# Side-chain replacements in a nanobody against a DUF3368 protein

Target, a DUF3368 domain-containing protein from Methanosarcinales: MIISDSSTLILLTKSDLIEKFLSNLTLTIPETVYDETVRKGIENGKLDAYLIEKIVRDGKIQVKQSKTDSLKKIQGFFNIHCGESDAIALCMDYNAEYLLCDDKKAINTCRVLGIRFVTAIDILLAMSIKGTISNDEANTALDHLDEFGWYNIELIRKIRGEIND

Starting nanobody, numbered sequentially along the chain: QVQLQESGGGLVQAGGSLRLSCAASGSLRLTREEGWYRQAPGKEREFVAAIIYYAGTNYADSVKGRFTISRDNAKNTVYLQMNSLKPEDTAVYYCAVRRPLFPPTTYWGQGTQVTVSS

The two are predicted to dock like this:
């Protein structure tokens, strides 16, 4: 089982990577992530929310609810956003293989808990190296990640070098 | 592939200092994480310090304020400066590098012994 929080789900959608990423796998998200990315996104006119909603209807993203005990434990020990707390709690409930996560506080929580995490950049580079996307598609996706993410310019330059090499 | 070589370990008295080095060779262009782990006899390997490419440095609570991780990009080398060493710091220290791949790939060094005597 591969689980995502809101941060990585939104980044993969805004970078146009989400559909190709899901071509051979199913993603799971907690109800709070669905509420944040789909329901609230549609209320606020976010275009990415309509795509995520369609992918959920198509069965490529499953929505599950975390157990109350796991959620309370995470929220009691860590100062992280509700969507990240639910995603981590869901990982514990189902023994997830990976959490898709880009939030720094959530990543630090994963380290403490021994949860394996994967970022949007990890996915971009993996798809580029495997040839699932062209170099042009990878560079365009990186431009979108740079626009919508919180990356420093030196990191973006290094990633672009990996893509074009 | 990537090969990691640790150096700088040895025997030191409590209160002393050591600087560990981890030199990387091979096709190592971009790393997600470069770090140090340690394993004392009869214990599990534990996290010490890391540099994470978008999150900066991170330290285990037991070493904060005493240990400093740094990187020399020109030499492709990661350092662990260990000050105010204590007997409980005695362990084999391993360098670890993670590439930004899905799933992430971790490369481990061979380890270097650090022994802190009373």
């Amino acid at each position: 089982m591969i689980i995502s929080d809101s941060s990585t789900l939104i980044l993969l959608t805004k970078s146009d990577l989400i559909e190709k990423f899901l071509s051979n796998l199913t993603l799971t998200i907690p109800e709070t992530v669905y509420d944040e990315t789909v329901r609230k996104g549609i209320e606020n006119g976010k275009l990415d929310a309509y795509l995520i909603e369609k992918i959920v209807r198509d069965g490529k993203i499953q929505v599950k609810q975390s157990k109350t005990d796991s959620l309370k434990k995470i929220q009691g020990f860590f100062n992280i956003h509700c969507g990240e707390s639910d995603a981590i709690a869901l990982c514990m409930d189902y023994n997830a293989e990976y959490l898709l996560c880009d939030d720094k506080k959530a990543i630090n929580t994963c380290r403490v808990l021994g949860i394996r995490f994967v970022t949007a950049i990890d996915i971009l580079l993996a798809m580029s190296i495997k040839g699932t996307i062209s170099n042009d598609e990878a560079n365009t996706a990186l431009d979108h990640l740079d626009e919508f993410g919180w990356y420093n310019i030196e990191l973006i330059r290094k990633i672009r070098g990996e893509i074009n090499d | 592939q990537v090969q990691l070589q640790e150096s700088g370990g040895g025997l030191v008295q409590a209160g002393g200092s050591l600087r560990l080095s981890c030199a990387a060779s091979g096709s190592l262009r971009l790393t997600r994480e470069e770090g140090w782990y340690r394993q004392a006899p009869g214990k599990e390997r534990e996290f010490v310090a890391a540099i994470i490419y978008y999150a900066g440095t991170n330290y285990a609570d037991s070493v904060k304020g005493r240990f400093t991780i740094s990187r020399d990009n020109a030499k492709n080398t990661v350092y662990l400066q260990m000050n105010s060493l204590k007997p409980e710091d005695t362990a084999v220290y391993y360098c670890a590098v993670r590439r930004p791949l899905f799933p992430p790939t971790t490369y481990w060094g061979q380890g270097t012994q650090v022994t802190v005597s009373s």

The site combined charged target residues (K104, R111, D122, E162) with nonpolar and aromatic ones (F21, Y98, V118, L125, L155). All three nanobody CDR loops reached it. All structures, and all gains or losses in binding, were computed rather than measured.

## Trial 1: N58D and P104F

With N58D in CDR2 and P104F in CDR3, predicted binding stayed about level, and the starting design was retained. D58 only grazed target R111, forming no salt bridge. F104 kept the proline's contact with target V118 and exchanged packing against Y98 for a backbone hydrogen bond.

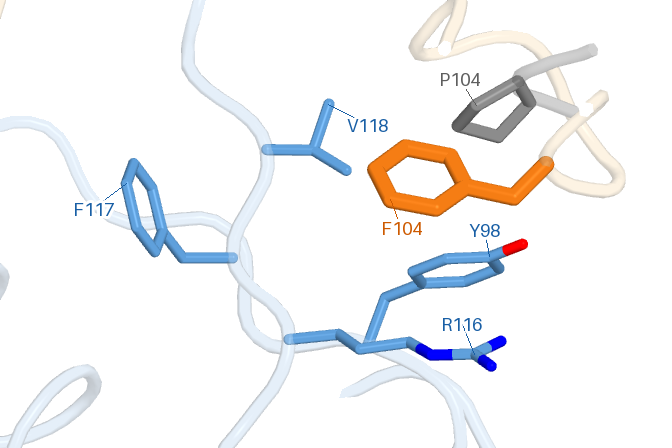
P104F near target Y98, R116, F117 and V118, with the old binder overlaid on the new pose (old side chain gray, new orange, target residues blue). These views use one predicted model apiece and draw its polar contacts as dashes; the text goes by what most predictions agree on, which may be fewer bonds.

## Trial 2: P104E

P104E alone tightened predicted binding and was carried forward. The proline had rested against target Y98 and V118, whereas the glutamate only brushed Y98 and F117. These contacts did not explain the gain.

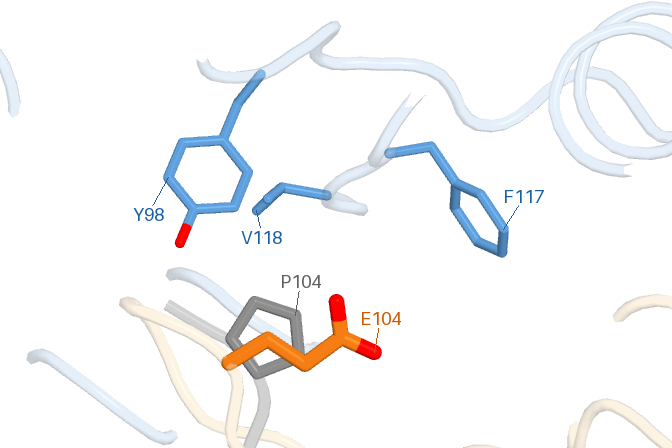
P104E beside target Y98, F117 and V118.

## Trial 3: E33D and Y54E

In the model, E33D in CDR1 with Y54E in CDR2 strengthened the interface, and both were kept. The shorter D33 preserved the salt bridge to target R111, while binder A50 and N58 gained contacts with that arginine. E54 gave up the tyrosine's packing against target T119, Y151 and L155 without finding a stable partner. Better accommodation of R111 may have helped, but neither replacement was tested alone.

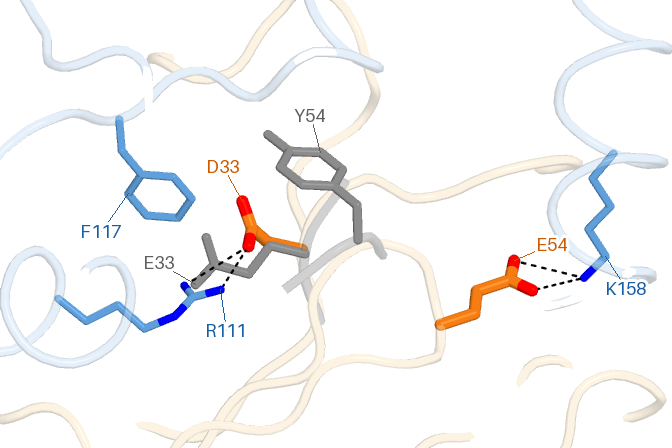
Y54E and E33D with target R111, F117 and K158, the old binder overlaid on the new pose.

## Trial 4: L101G

Given L101G in CDR3, the nanobody was predicted to be a much looser partner, and the replacement was dropped. The leucine had lain against target L125 and A126. Glycine removes that nonpolar side chain and adds flexibility, which may have unsettled the loop in this design. The variant could not be placed reliably, so its contacts were uncertain.

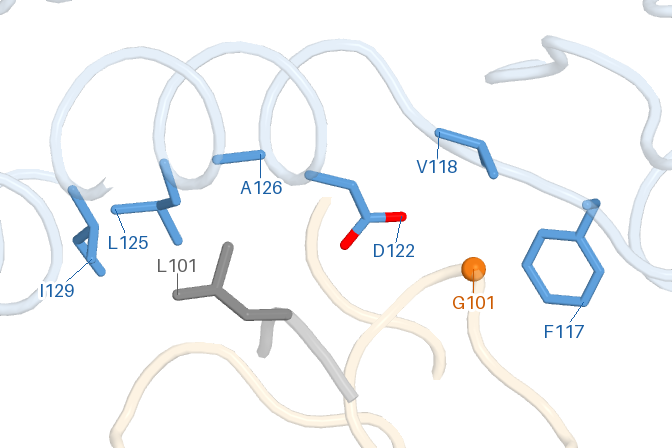
L101G overlaid on the earlier design's pose, near target V118, D122, L125 and A126.

## Trial 5: T31Y, I52D and Y53S

Carrying T31Y in CDR1 and I52D and Y53S in CDR2, the nanobody was probably a stronger binder, and it became the best design so far. The pose shifted. Where T31 had lacked a stable partner, Y31 hydrogen-bonded to target T119 and D122 and lay against I121, L125, L155 and I159. S53 exchanged the tyrosine's contact with target L155 for a backbone hydrogen bond to K158.

I52 had only skimmed target R111, but D52 formed a salt bridge with target K104. Binder E54 joined it there and also hydrogen-bonded to the backbone of target N152. Two carboxylates plausibly suited the lysine, although the gain belonged to the three replacements together.

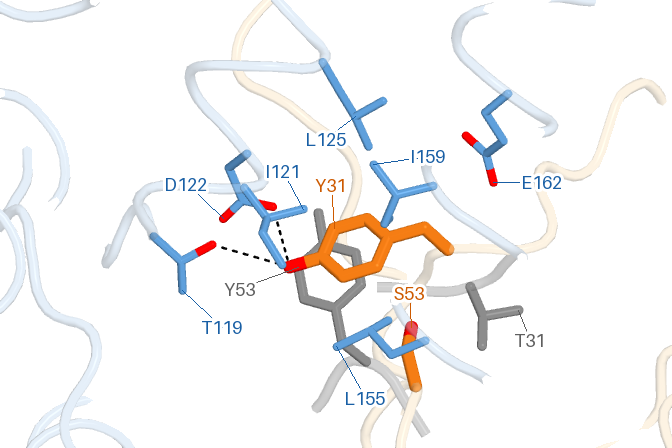
T31Y and Y53S with target T119, I121, D122, L125, L155, I159 and E162.

## Trial 6: L101G and E104P

L101G combined with E104P was a predicted upgrade, and both were kept. G101 traded the leucine's contact with target A126 for a backbone hydrogen bond to D122. The restored proline met target V118, where the glutamate had held no lasting contact.

The contrast with trial 4 suggested that context mattered. Binder L101 had already lost target L125 when the pose shifted, so removing it may have cost less, and the proline may have steadied the loop.

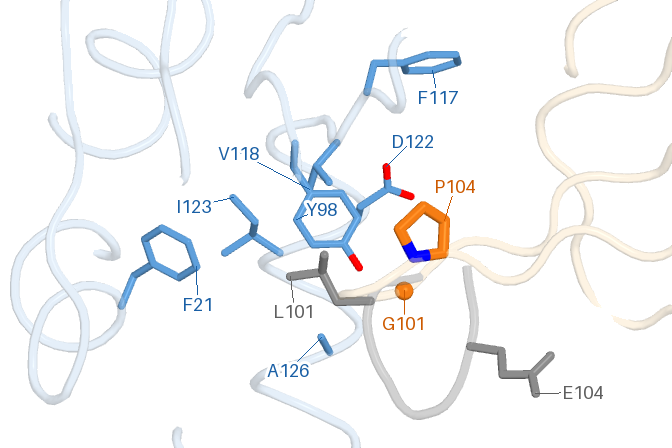
L101G and E104P near target Y98, F117, V118, D122 and A126.

## Trial 7: A50D and E54L

With A50D and E54L in CDR2, predicted binding fell sharply, and neither was kept. D50 added a salt bridge to the alanine's contact with target R111. L54 still touched target N152 and L155 but could not reproduce the glutamate's hydrogen bond to N152 or salt bridge to K104. Binder D52 lost its bridge too. Leaving the lysine unpaired probably outweighed the new bridge, though D50 may itself have contributed.

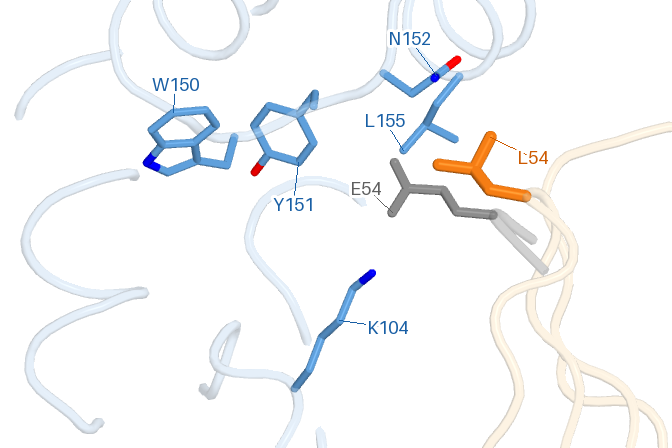
E54L beside target K104, Y151, N152 and L155.

## Trial 8: N58L

N58L in CDR2 loosened predicted binding and was discarded. The leucine kept the asparagine's contact with target N108 and added R111. Despite that extra contact, a nonpolar side chain may have suited these polar neighbors less well than an amide.

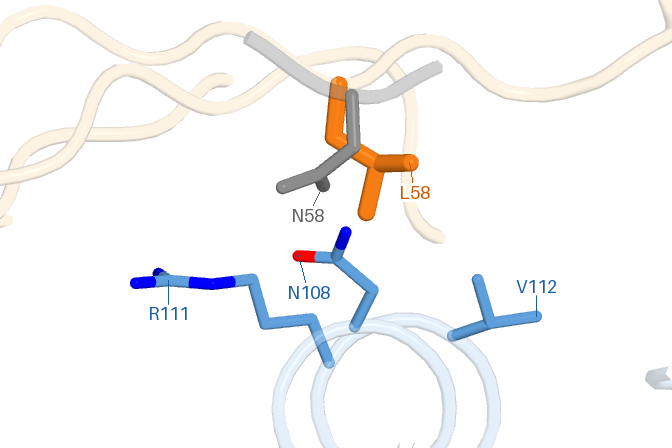
N58L beside target N108, R111 and V112.

## Trial 9: R29K and G101V

In the model, R29K in CDR1 with G101V left binding about unchanged, and neither was adopted. K29 lost the arginine's salt bridges to target E162 and D165. V101 lost the backbone hydrogen bond to target D122 and only grazed A126. New contacts from binder Y31 to target L125, L155 and I159 may have compensated.

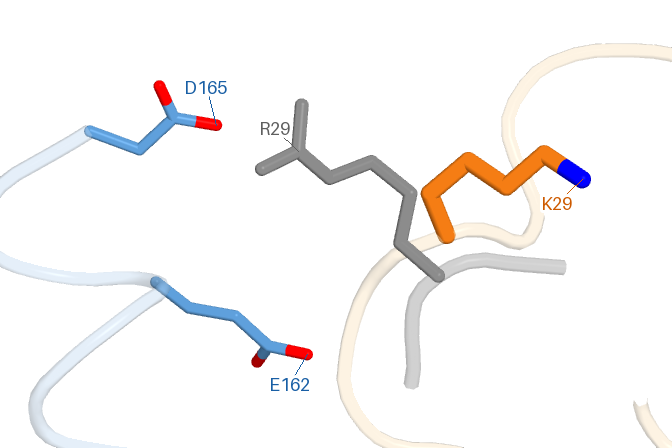
R29K near target E162 and D165.

## Trial 10: G101H and P103F

G101H and P103F in CDR3 made the nanobody a far looser predicted partner, and both were dropped. H101 lost the backbone hydrogen bond to target D122, though so had valine without a net penalty. F103 kept the proline's contact with target Y98 and added I2, while binder F102 lost target V118. Two bulky rings and one fewer proline may have distorted the loop.

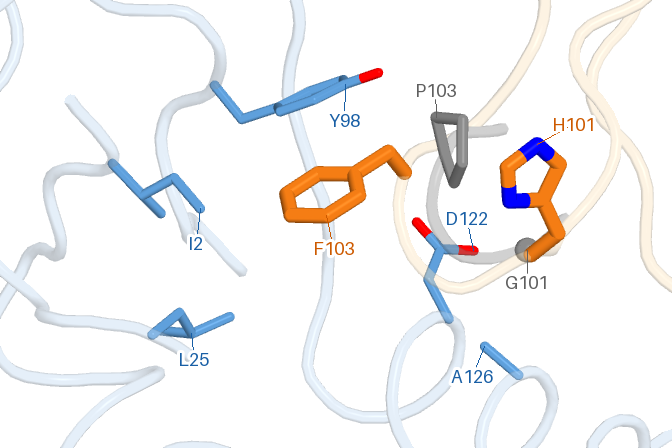
P103F and G101H with target I2, L25, Y98, D122 and A126.

## Trial 11: P100I and P103L

Carrying P100I and P103L in CDR3, the nanobody was expected to bind much more weakly, and the pair was discarded. I100 kept target L125 and added I159, L103 moved from target Y98 to V118, and binder F102 lost target L25. Proline restricts the backbone, so these prolines may have shaped the loop in a way that larger nonpolar residues could not.

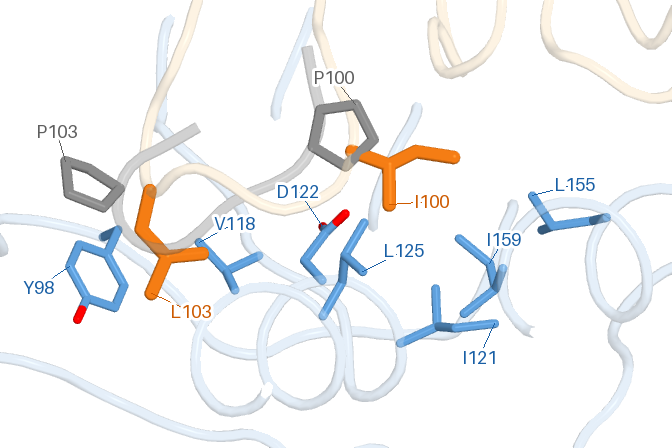
P100I and P103L near target Y98, V118, L125 and I159.

## Trial 12: R29L, D52E and S53T

R29L, D52E and S53T together were a predicted downgrade and were not kept. L29 lost the salt bridges to target E162 and D165, while T53, like the serine, made only marginal contact. The longer E52 bridged both target K104 and R111, but binder E54 lost its links to K104 and the N152 backbone. Aspartate may have left its neighbor better placed, although the loss could also have arisen in CDR1.

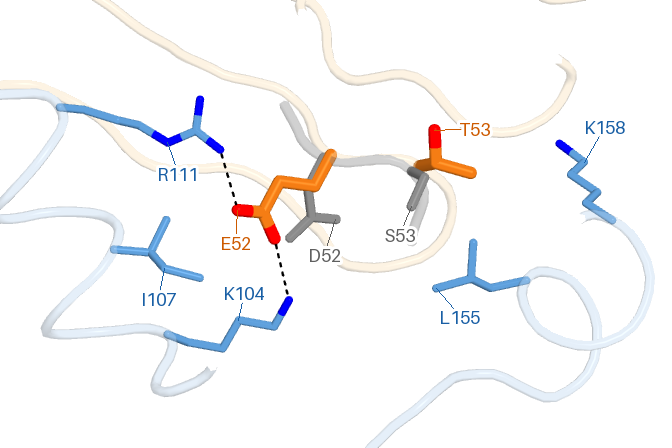
D52E and S53T with target K104, I107, R111, L155 and K158.

## Trial 13: A50P and Y59G

With A50P and Y59G in CDR2, predicted binding went down, and both were dropped. P50 touched target N108 instead of R111, and neither residue at binder position 59 engaged the target consistently. Binder R29 lost both salt bridges, and E54 lost its hydrogen bond to the target N152 backbone. These indirect losses suggested altered backbone geometry, which either proline or glycine can cause.

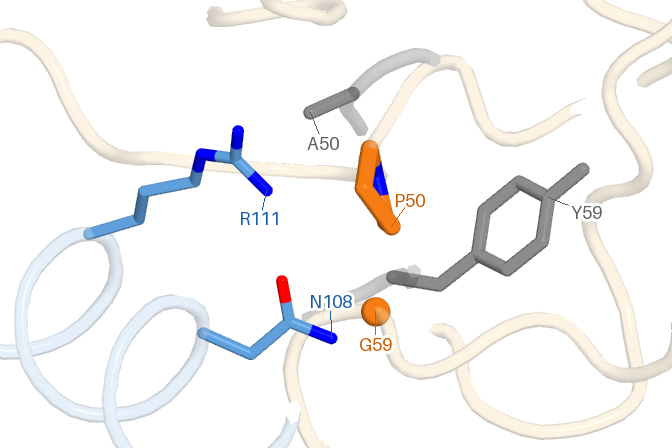
A50P and Y59G, shown with target N108 and R111.

## Trial 14: Y31F and G101T

Y31F with G101T tightened predicted binding, and both were carried forward. The aromatic residue at binder position 31 had no persistent target contact before or after. T101 lost the backbone hydrogen bond to target D122 and lightly touched V118, D122 and A126. Meanwhile, binder R32 gained a salt bridge to D122, and P100 settled against it. The benefit may therefore have been indirect, through better engagement of this aspartate.

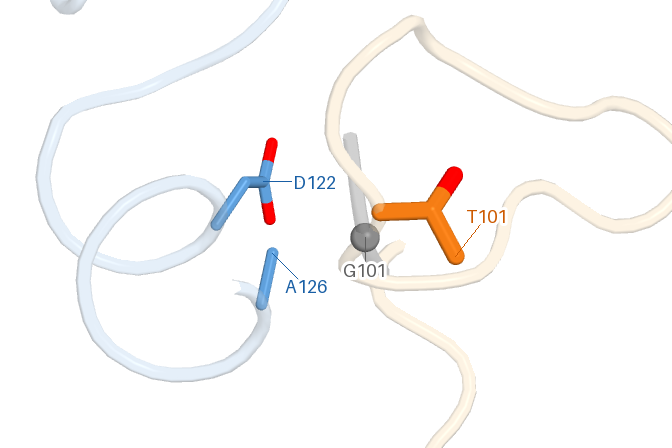
G101T beside target D122 and A126.

## Trial 15: D33I and D52Y

In the model, D33I with D52Y greatly weakened the interface, and neither was kept. I33 lost the salt bridge to target R111, although binder E34 formed one instead. Y52 contacted target I107 and F117 and hydrogen-bonded to T119, but gave up the bridge to K104. The new contacts apparently could not make up for removing two acids that faced basic residues.

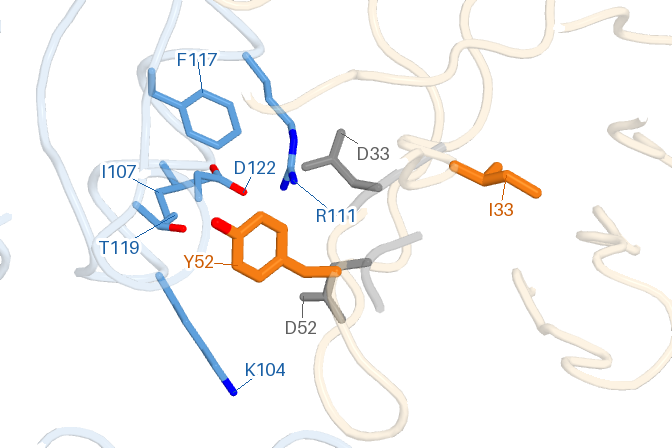
D52Y and D33I with target K104, I107, R111, F117, T119 and D122.

## The final design

The best design overall came from trial 14: QVQLQESGGGLVQAGGSLRLSCAASGSLRLFRDEGWYRQAPGKEREFVAAIDSEAGTNYADSVKGRFTISRDNAKNTVYLQMNSLKPEDTAVYYCAVRRPTFPPTTYWGQGTQVTVSS

It differed from the start by T31F, E33D, I52D, Y53S, Y54E and L101T. Its interface was modelled with confidence, and it was predicted to bind far better than the starting nanobody.

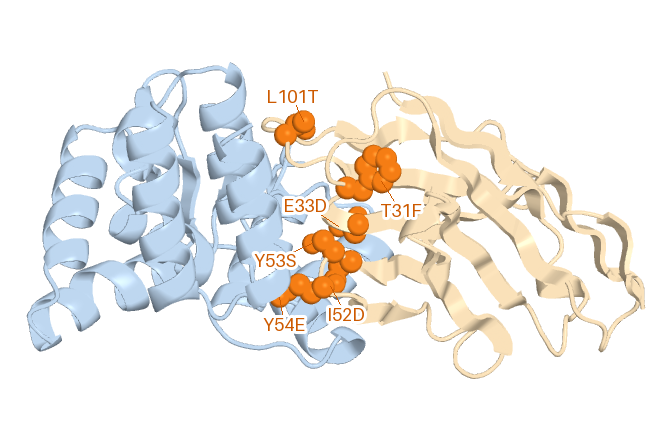
The final complex, with the target pale blue, the binder pale orange and side chains that differ from the start as orange spheres.

## What this target wants from a binder

The predictions favored acids facing the target's basic residues: binder D33 at R111, and D52 and E54 at K104, with E54 also bonding to the N152 backbone. Conversely, binder R32 and R98 paired with target D122. Binder R29 paired with target E162, though lysine was tolerated there alongside G101V.

In CDR3, the favored designs placed aromatic F102 against target F21, L25 and Y98, with P100 at L125 and P103 at Y98. Position 104 was more permissive, and position 101 depended on context, accepting small or branched residues in later designs. Near target N108 and R111, the predictions favored a small A50 and a polar residue at binder position 58.

The predictions argued against exchanging the interface acids for nonpolar or aromatic residues, replacing P100 or P103 with bulky ones, and introducing proline and glycine at positions 50 and 59, although each was tested only in combination. Added contacts often failed to help when existing charge pairs or loop-shaping residues were lost.